The target is the endodeoxyribonuclease RusA from Rhodobacterales.

Target sequence: MGKVIKFPWPPKGLQPHAKGHWRPKAAATKAYRLTSAWHAQLARLQPDPGVVLDFTFCPPNRLRRDLQNMPGQMKPLIDGIADAMGVDDHGFRCLWPVEFGPVEKGGAVYVEIRGDAQ

Starting minibinder sequence: QEEYEITKAEFIEDLKAILSGEGDPDNHAFVFMYMMDNYGDPDIFAKIFAKANAEYASSSDSPNEVMRKVVKELAKDDPDLRALLELAQ

This is the structural model for those sequences.
Amino acid sequence: MGKVIKFPWPPKGLQPHAKGHWRPKAAATKAYRLTSAWHAQLARLQPDPGVVLDFTFCPPNRLRRDLQNMPGQMKPLIDGIADAMGVDDHGFRCLWPVEFGPVEKGGAVYVEIRGDAQ
Amino acid sequence: QEEYEITKAEFIEDLKAILSGEGDPDNHAFVFMYMMDNYGDPDIFAKIFAKANAEYASSSDSPNEVMRKVVKELAKDDPDLRALLELAQ
Repeated sequence: MGKVIKFPWPPKGLQPHAKGHWRPKAAATKAYRLTSAWHAQLARLQPDPGVVLDFTFCPPNRLRRDLQNMPGQMKPLIDGIADAMGVDDHGFRCLWPVEFGPVEKGGAVYVEIRGDAQ
Repeated sequence: QEEYEITKAEFIEDLKAILSGEGDPDNHAFVFMYMMDNYGDPDIFAKIFAKANAEYASSSDSPNEVMRKVVKELAKDDPDLRALLELAQ
């Protein structure tokens, strides 16, 4: 049984075509990585450089979204998990879902942390 | 009308919990990340979590105590963060 960690929805500054009053994408990327590291640190994950990450995306509203844009927004989250584990994420493997999960207030990204033992 | 969005009242309650060192620490990131999308400067939230991550790694304090102390300490030198915290008053 793998741990499931609930992460915040990625900030709007990471989305394609982010405009308006937003700071550069670099700042939003840094904030999301550090936030994701906080949540992963709270889960007290054991170091595992070959972990499998199984994603579920629960959007914050019913606005139309392109599922294939989600993996690109997850790089800082994945880096945050690696930071919390104290490992390089080069060997991590990701299982991307084929559909969005249910809408959830504020949105959430759920990641099941699984070892590559099977 | 967005029935699934975090309301200002919900944000204020979560912020009060953070300032008193209470509540579910899994809510810390949700409140601050949602505010970053609507009100904030991403650099301030990066500072909060960078300091929290570093201090929690070397501390026996609970996640709630770490976050409370980090937020209050940073507010001393950051008027934008101080204004944000005043929403909880």

All structures and binding effects here are computed estimates that experiments would have to confirm.

## Variant 1: N53L, Y56L

Binder N53 hydrogen-bonded to target Q41 and the backbone of L34 and W38, while binder Y56 lay against target W38, Q41 and L42 and bonded to R44. Think of N53L with Y56L as a predicted downgrade to binding. Both leucines still touched W38, but those hydrogen bonds and the L42 contact vanished. Losing the tyrosine's reach may have mattered, though neither edit was isolated.

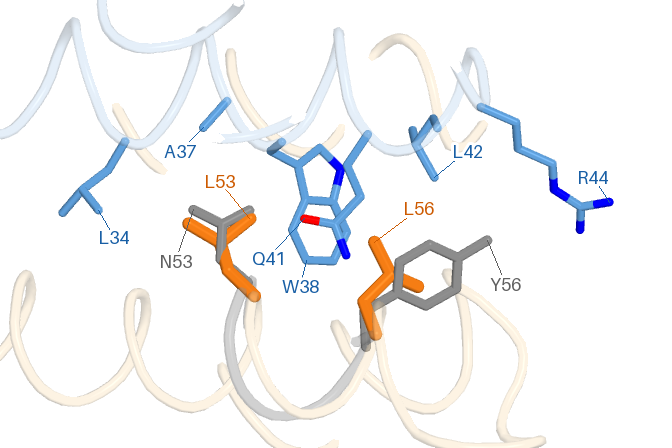
N53L and Y56L near target W38, Q41 and R44, with old side chains gray, new ones orange and target residues blue. Here and below, any dashes link polar atoms that lie close in one sampled model; the text goes by what most predictions agree on, which may be fewer bonds.

## Variant 2: D41E, N53E

Binder D41 had no steady target contact, whereas N53 bonded to the target's helix. Applied to this binder, D41E with N53E was predicted to be detrimental. E41 stayed uninvolved, and E53 made only a backbone hydrogen bond to target Q41. Glutamate cannot donate hydrogen bonds as an amide does, and its charge probably suited this largely nonpolar patch poorly.

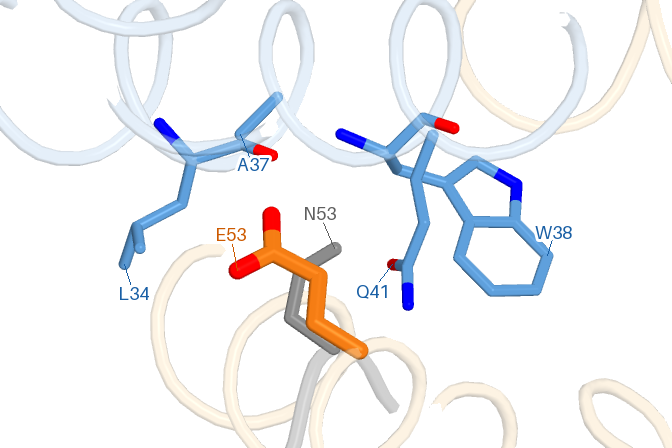
N53E beside target L34, A37, W38 and Q41.

## Variant 3: N38A, N53E, M67Q

Binder N38 made no lasting contact, while N53 and M67 both touched target W38. With N38A, N53E and M67Q, the binder was expected to grip far worse. No reliable pose emerged. Making the tryptophan's surroundings more polar is a plausible but unproven cause.

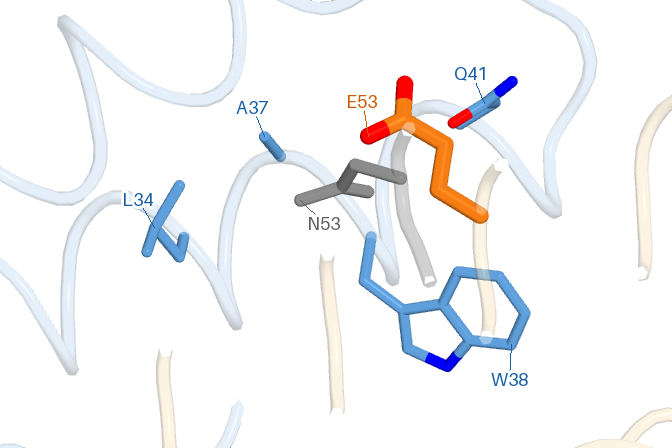
N53E with target L34, A37, W38 and Q41.

## Variant 4: F30L, V66E

Binder F30 nestled among target K6, F7, P8, H39 and A108, and V66 touched target W38. With F30L and V66E in place, the binder was predicted to underperform the incumbent by a wide margin. L30 reached only target G106, while E66 remained against W38. Both the lost aromatic surface and the charge beside the tryptophan could have hurt.

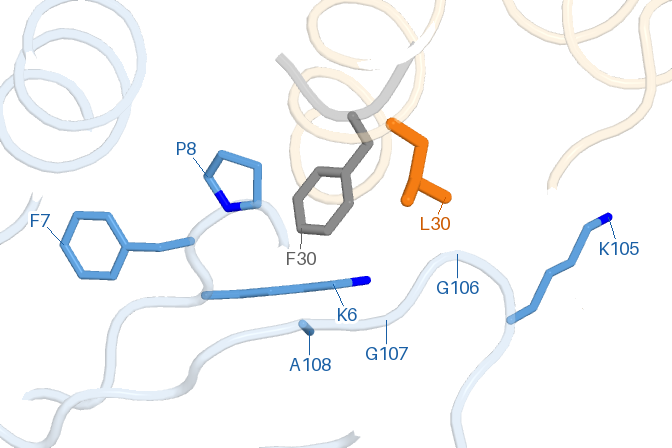
F30L near target K6, F7, P8, G106 and A108.

## Variant 5: E3P, A29R

Binder E3 had no steady partner, and A29 rested on target P8, T35 and H39. Think of E3P with A29R as a predicted upgrade, and both edits were carried forward. P3 made a backbone hydrogen bond to target K105. R29 formed a salt bridge with target E104 and bonded to the G107 backbone, and binder F32 joined the interface. These gains apparently outweighed placing arginine near the positive target K6.

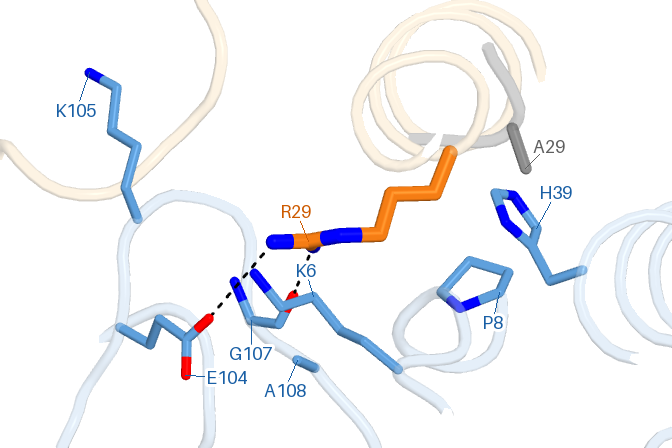
A29R among target K6, P8, H39, E104 and G107.

## Variant 6: P3E, D37N

Binder P3 bonded to target K105, and D37 to the backbone of target K12. Applied to the incumbent, P3E with D37N was predicted to be neutral, so neither was kept. E3 only grazed K105, and N37 only grazed target K12 and W22. This suggests that neither the proline nor the aspartate was essential.

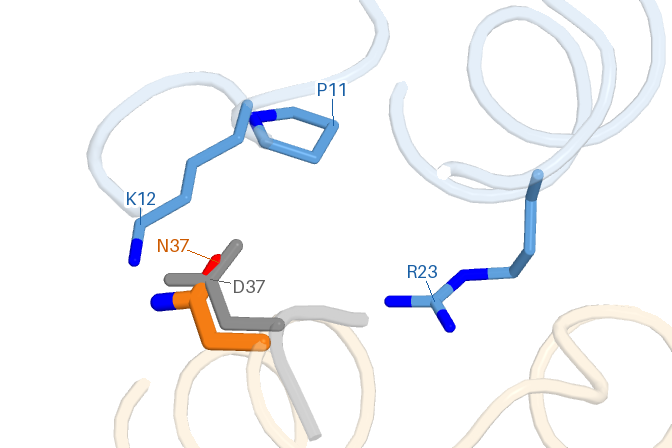
D37N near target P11, K12 and R23.

## Variant 7: M36Y, A46G

Binder M36 lay against target P11, A28 and A31, while A46 brushed target L34. With M36Y and A46G, the binder was expected to grip worse. Y36 lost A31, and G46 still only brushed L34. The rigid ring may have fitted less well than flexible methionine, or glycine may have loosened the binder's third helix.

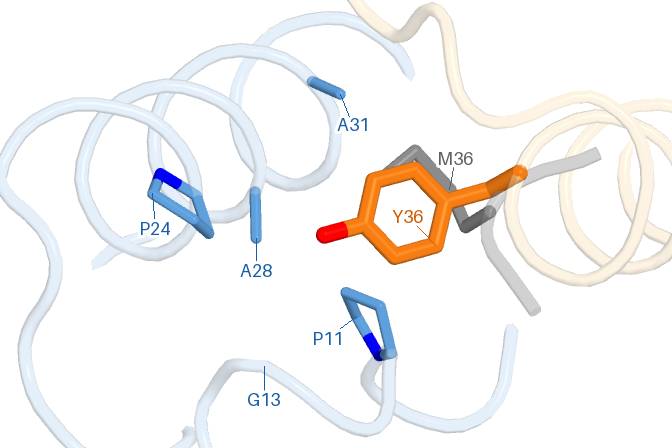
M36Y near target P11, A28 and A31.

## Variant 8: R29A, K72E

Binder R29 reached target K6, P8, H39, E104 and G107, whereas K72 had no steady contact. With R29A and K72E in place, the binder was predicted to underperform the incumbent. A29 touched only H39, and binder P3 and Y4 lost contacts with the target's V103–K105 stretch. Since E72 also stayed off the target, removing arginine was the likelier cause.

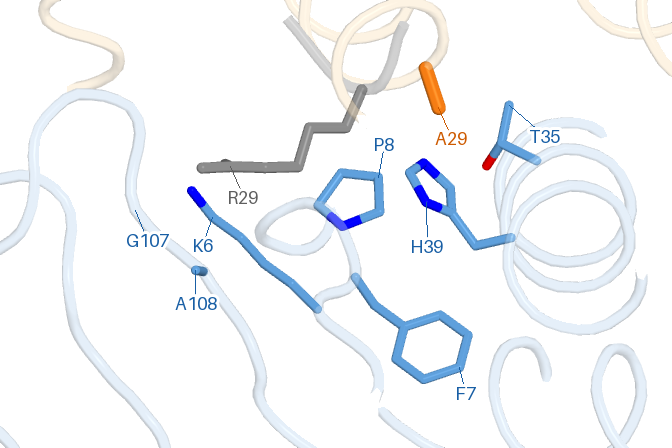
R29A near target K6, P8, H39 and G107.

## Variant 9: Y4W, Y56N

Binder Y4 bonded to target R62 and G106 and lay along V103–K105, while Y56 spanned target W38, Q41, L42 and R44. Think of Y4W with Y56N as a large predicted downgrade. No dependable pose was found. Tryptophan may have crowded the target's loop, while asparagine offered much less packing surface than tyrosine.

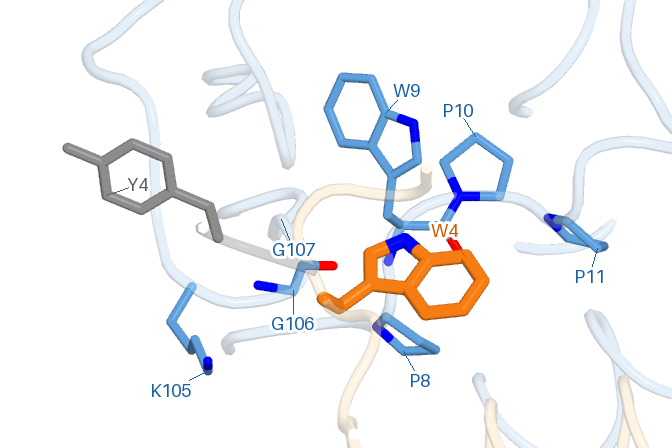
Y4W, laid onto the incumbent's pose, near target P8–P11 and K105–G107.

## Variant 10: H28Q, M33T, A46I

Binder H28 touched and hydrogen-bonded to target W38, M33 rested on target P8 and G106, and A46 skimmed target L34. Applied together, H28Q, M33T and A46I were predicted to be neutral and were not adopted. Q28 kept the hydrogen bond, T33 scarcely reached the target, and I46 covered target K30, A31 and L34. Packing gained at position 46 may have offset losses elsewhere.

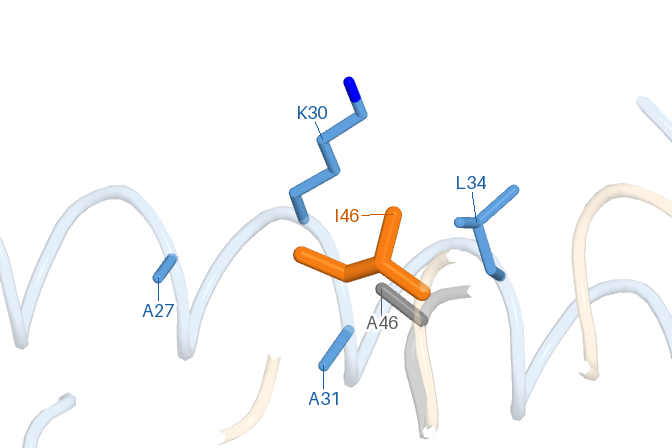
A46I facing target A27, K30, A31 and L34.

## Variant 11: G40K, A46I, F49M

Binder G40 had no steady contact, A46 skimmed target L34, and F49 sat against target L34, T35 and W38. With G40K, A46I and F49M, the binder was expected to grip better, and it became the incumbent. K40 brushed target R23, I46 again covered K30, A31 and L34, and M49 kept L34 and W38. Isoleucine and flexible methionine perhaps fitted this helix face well together, but no single edit can take the credit.

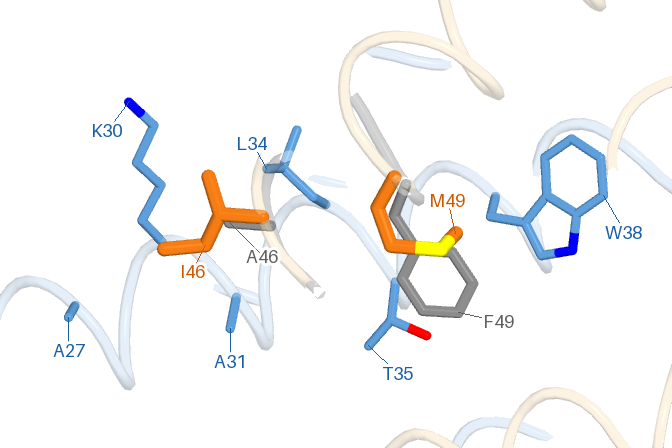
F49M and A46I along target K30, A31, L34, T35 and W38.

## Variant 12: N38M, S59L

Binder N38 had no steady target contact, and S59 made a backbone hydrogen bond to target R44. With N38M and S59L in place, the binder was predicted to fall far below the incumbent. Without a trustworthy pose, contacts cannot explain this. Replacing small polar residues with larger hydrophobic ones might have disturbed the binder's own shape.

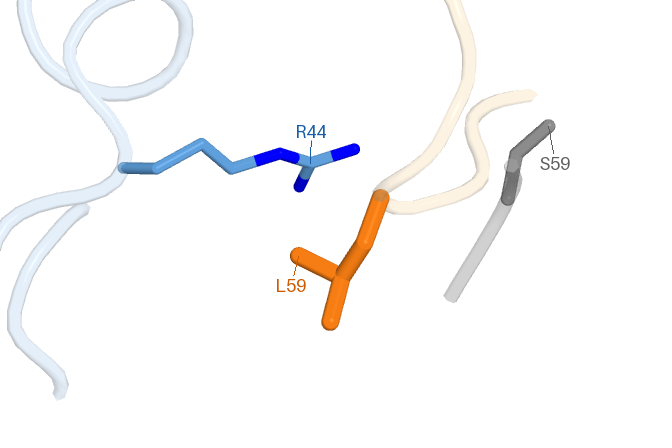
S59L, laid onto the incumbent's pose, beside target R44.

## Variant 13: F32W, P42L

Binder F32 contacted target P8, P11, A31, Y32 and T35, and P42 touched target A27. Think of F32W with P42L as neutral for predicted binding, leaving the incumbent unchanged. W32 lay against target T35 and H39, L42 kept A27, and binder H28 left target W38. The larger ring was apparently accommodated by trading contacts.

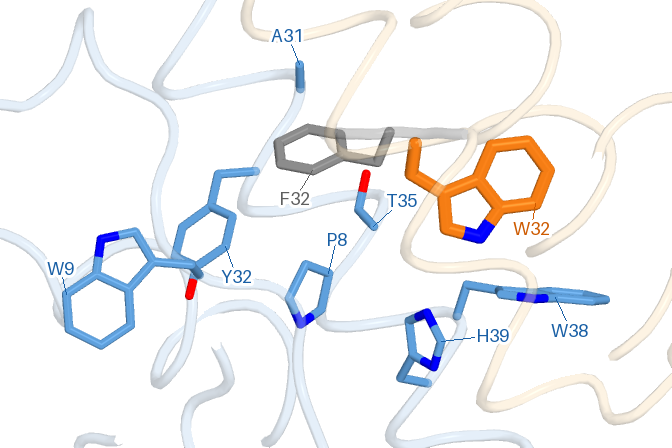
F32W among target P8, A31, Y32, T35 and H39.

## Variant 14: E5K, R29H, F32L

Binder E5 had no steady partner, R29 bonded to target E104 and G107, and F32 lay between the target's P8–P11 loop and its helix. Applied together, E5K, R29H and F32L were predicted to be strongly detrimental. The pose shifted: H29 touched only target P8 and T35, K5 and L32 held nothing steadily, and binder E10 lost its salt bridge with target K105. Histidine's shorter reach and usual lack of charge plausibly contributed.

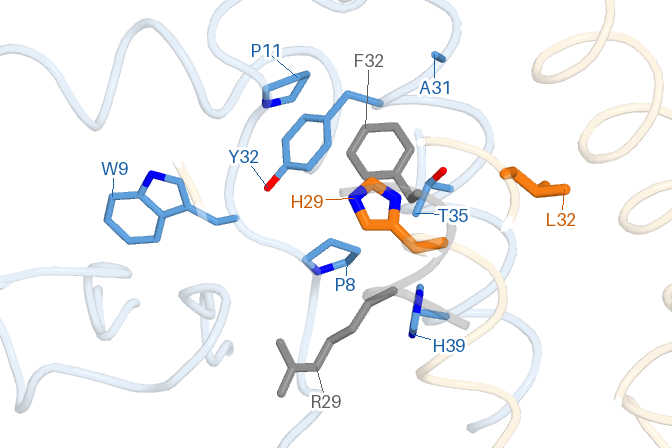
R29H and F32L near target P8, P11, Y32, T35 and H39.

## Variant 15: D26P, D37E, Y56N

Binder D26 grazed target H39, D37 grazed target K12, and Y56 spanned target W38 to R44. With D26P, D37E and Y56N, the binder was expected to grip worse. P26 still grazed H39, and E37 gained a salt bridge with K12. N56 retained W38 and bonded to Q41 but lost L42 and R44, again suggesting that this site needs a large side chain.

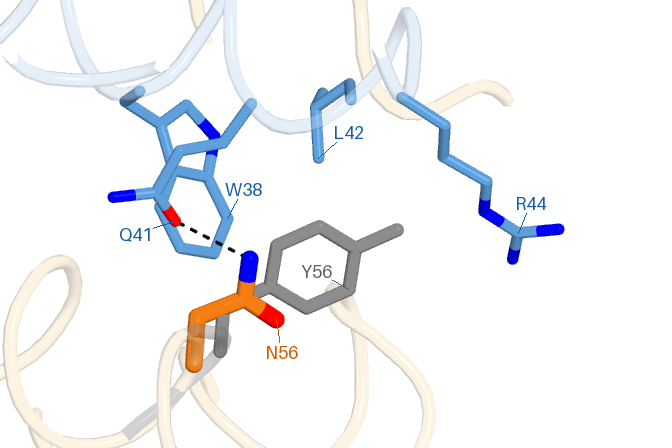
Y56N beside target W38, Q41, L42 and R44.

## Variant 16: Q1N, E5P, A52D

Binder Q1 and E5 had no steady contacts, while A52 sat against target W38. With Q1N, E5P and A52D in place, the binder was predicted to underperform the incumbent severely. No convincing pose formed. Pressing a carboxylate against tryptophan is a likely problem, although proline could also have distorted the binder's N-terminal segment.

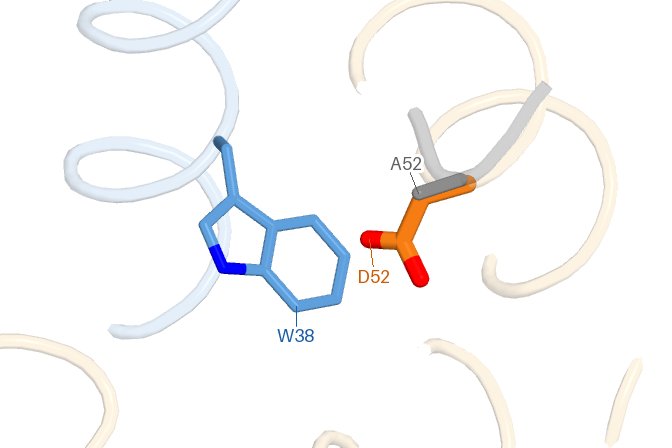
A52D, laid onto the incumbent's pose, beside target W38.

## Variant 17: Y4G, P42L

Binder Y4 now touched only target K105, and P42 touched target A27. Think of Y4G with P42L as a predicted upgrade, and both were kept. L42 stayed on A27, while G4 formed a backbone-to-backbone hydrogen bond with target G106. Neighbouring binder residues engaged too: E2 with target L63, P3 with N61, and E5 with K12 through a salt bridge. Since P42L had appeared in a neutral variant, glycine probably helped by letting this segment settle against the target.

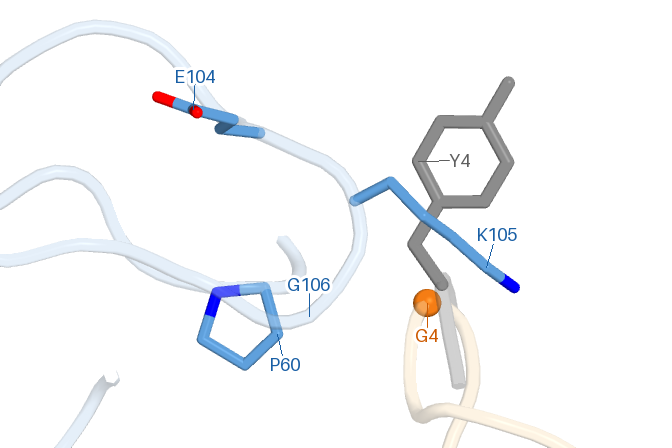
Y4G near target P60, E104, K105 and G106.

## Variant 18: M33T, D37N, D80E

Binder M33 rested on target P8 and G106, D37 bonded to the target K12 backbone, and D80 had no steady contact. Applied together, M33T, D37N and D80E were predicted to be neutral, and the incumbent stayed. T33 only skimmed its partners, N37 preserved the bond, and E80 remained uninvolved. A backbone hydrogen bond needs no charge, which may explain the tolerance for asparagine.

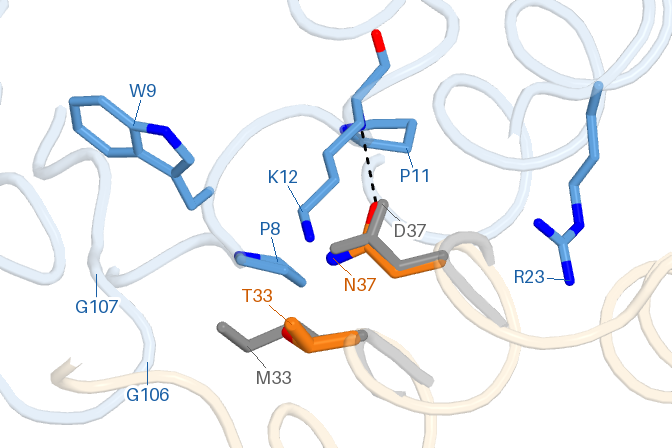
D37N and M33T near target P8, P11, K12 and G106.

## Variant 19: F32L, D37N, N53L

Binder F32 now lay against target T35, W38 and H39, D37 bonded to target K12, and N53 to target L34, W38 and Q41. With F32L, D37N and N53L, the binder was expected to grip about the same, so none was retained. L32 kept T35 and W38, N37 kept its bond, and binder H28 returned to W38. L53 packed against L34, A37 and W38 without hydrogen bonds. Leucine thus seemed tolerable here, pointing tentatively to Y56L as the problem in variant 1.

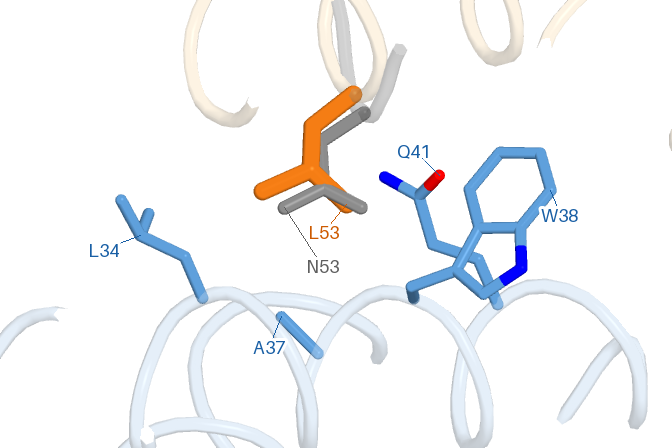
N53L against target L34, A37, W38 and Q41.

## The best design

Variant 17 was the best overall, carrying E3P, Y4G, A29R, G40K, P42L, A46I and F49M. It was predicted to bind far better than the start, with a confidently modelled interface.

Its sequence: QEPGEITKAEFIEDLKAILSGEGDPDNHRFVFMYMMDNYKDLDIFIKIMAKANAEYASSSDSPNEVMRKVVKELAKDDPDLRALLELAQ

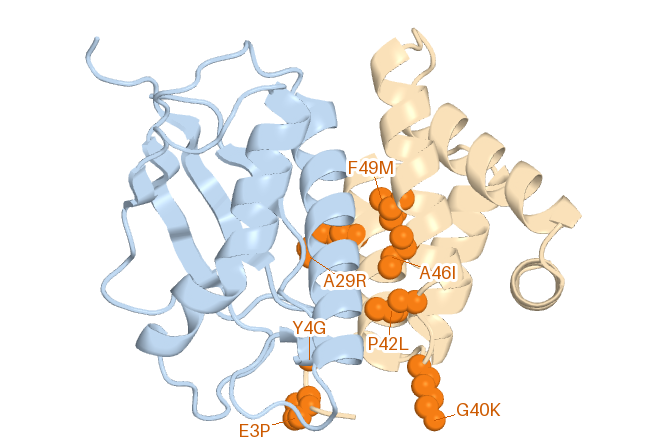
The whole final complex, with the target pale blue, the binder pale orange and side chains that differ from the start as orange spheres.

## What this target wants

The predictions favor a largely nonpolar cover for the target's helix, centred on W38: binder M49, A52, P63, V66 and M67, with I46 extending to target K30, A31 and L34. Binder position 56 seems to need a large side chain such as tyrosine, while position 53 accepted asparagine or leucine.

At the target's loops, they favor a long, positive R29 reaching target E104 and G107, acidic binder E5 and E10 facing target K12 and K105, and glycine at binder position 4 pairing with target G106. Binder F30 and M36 appear worth keeping, whereas positions 32, 33 and 37 tolerated some substitutions.

Although these edits were never tested alone, the predictions argue against acidic residues at binder positions 52, 53 and 66 around target W38, shorter side chains at 29 or 56, and tryptophan at 4.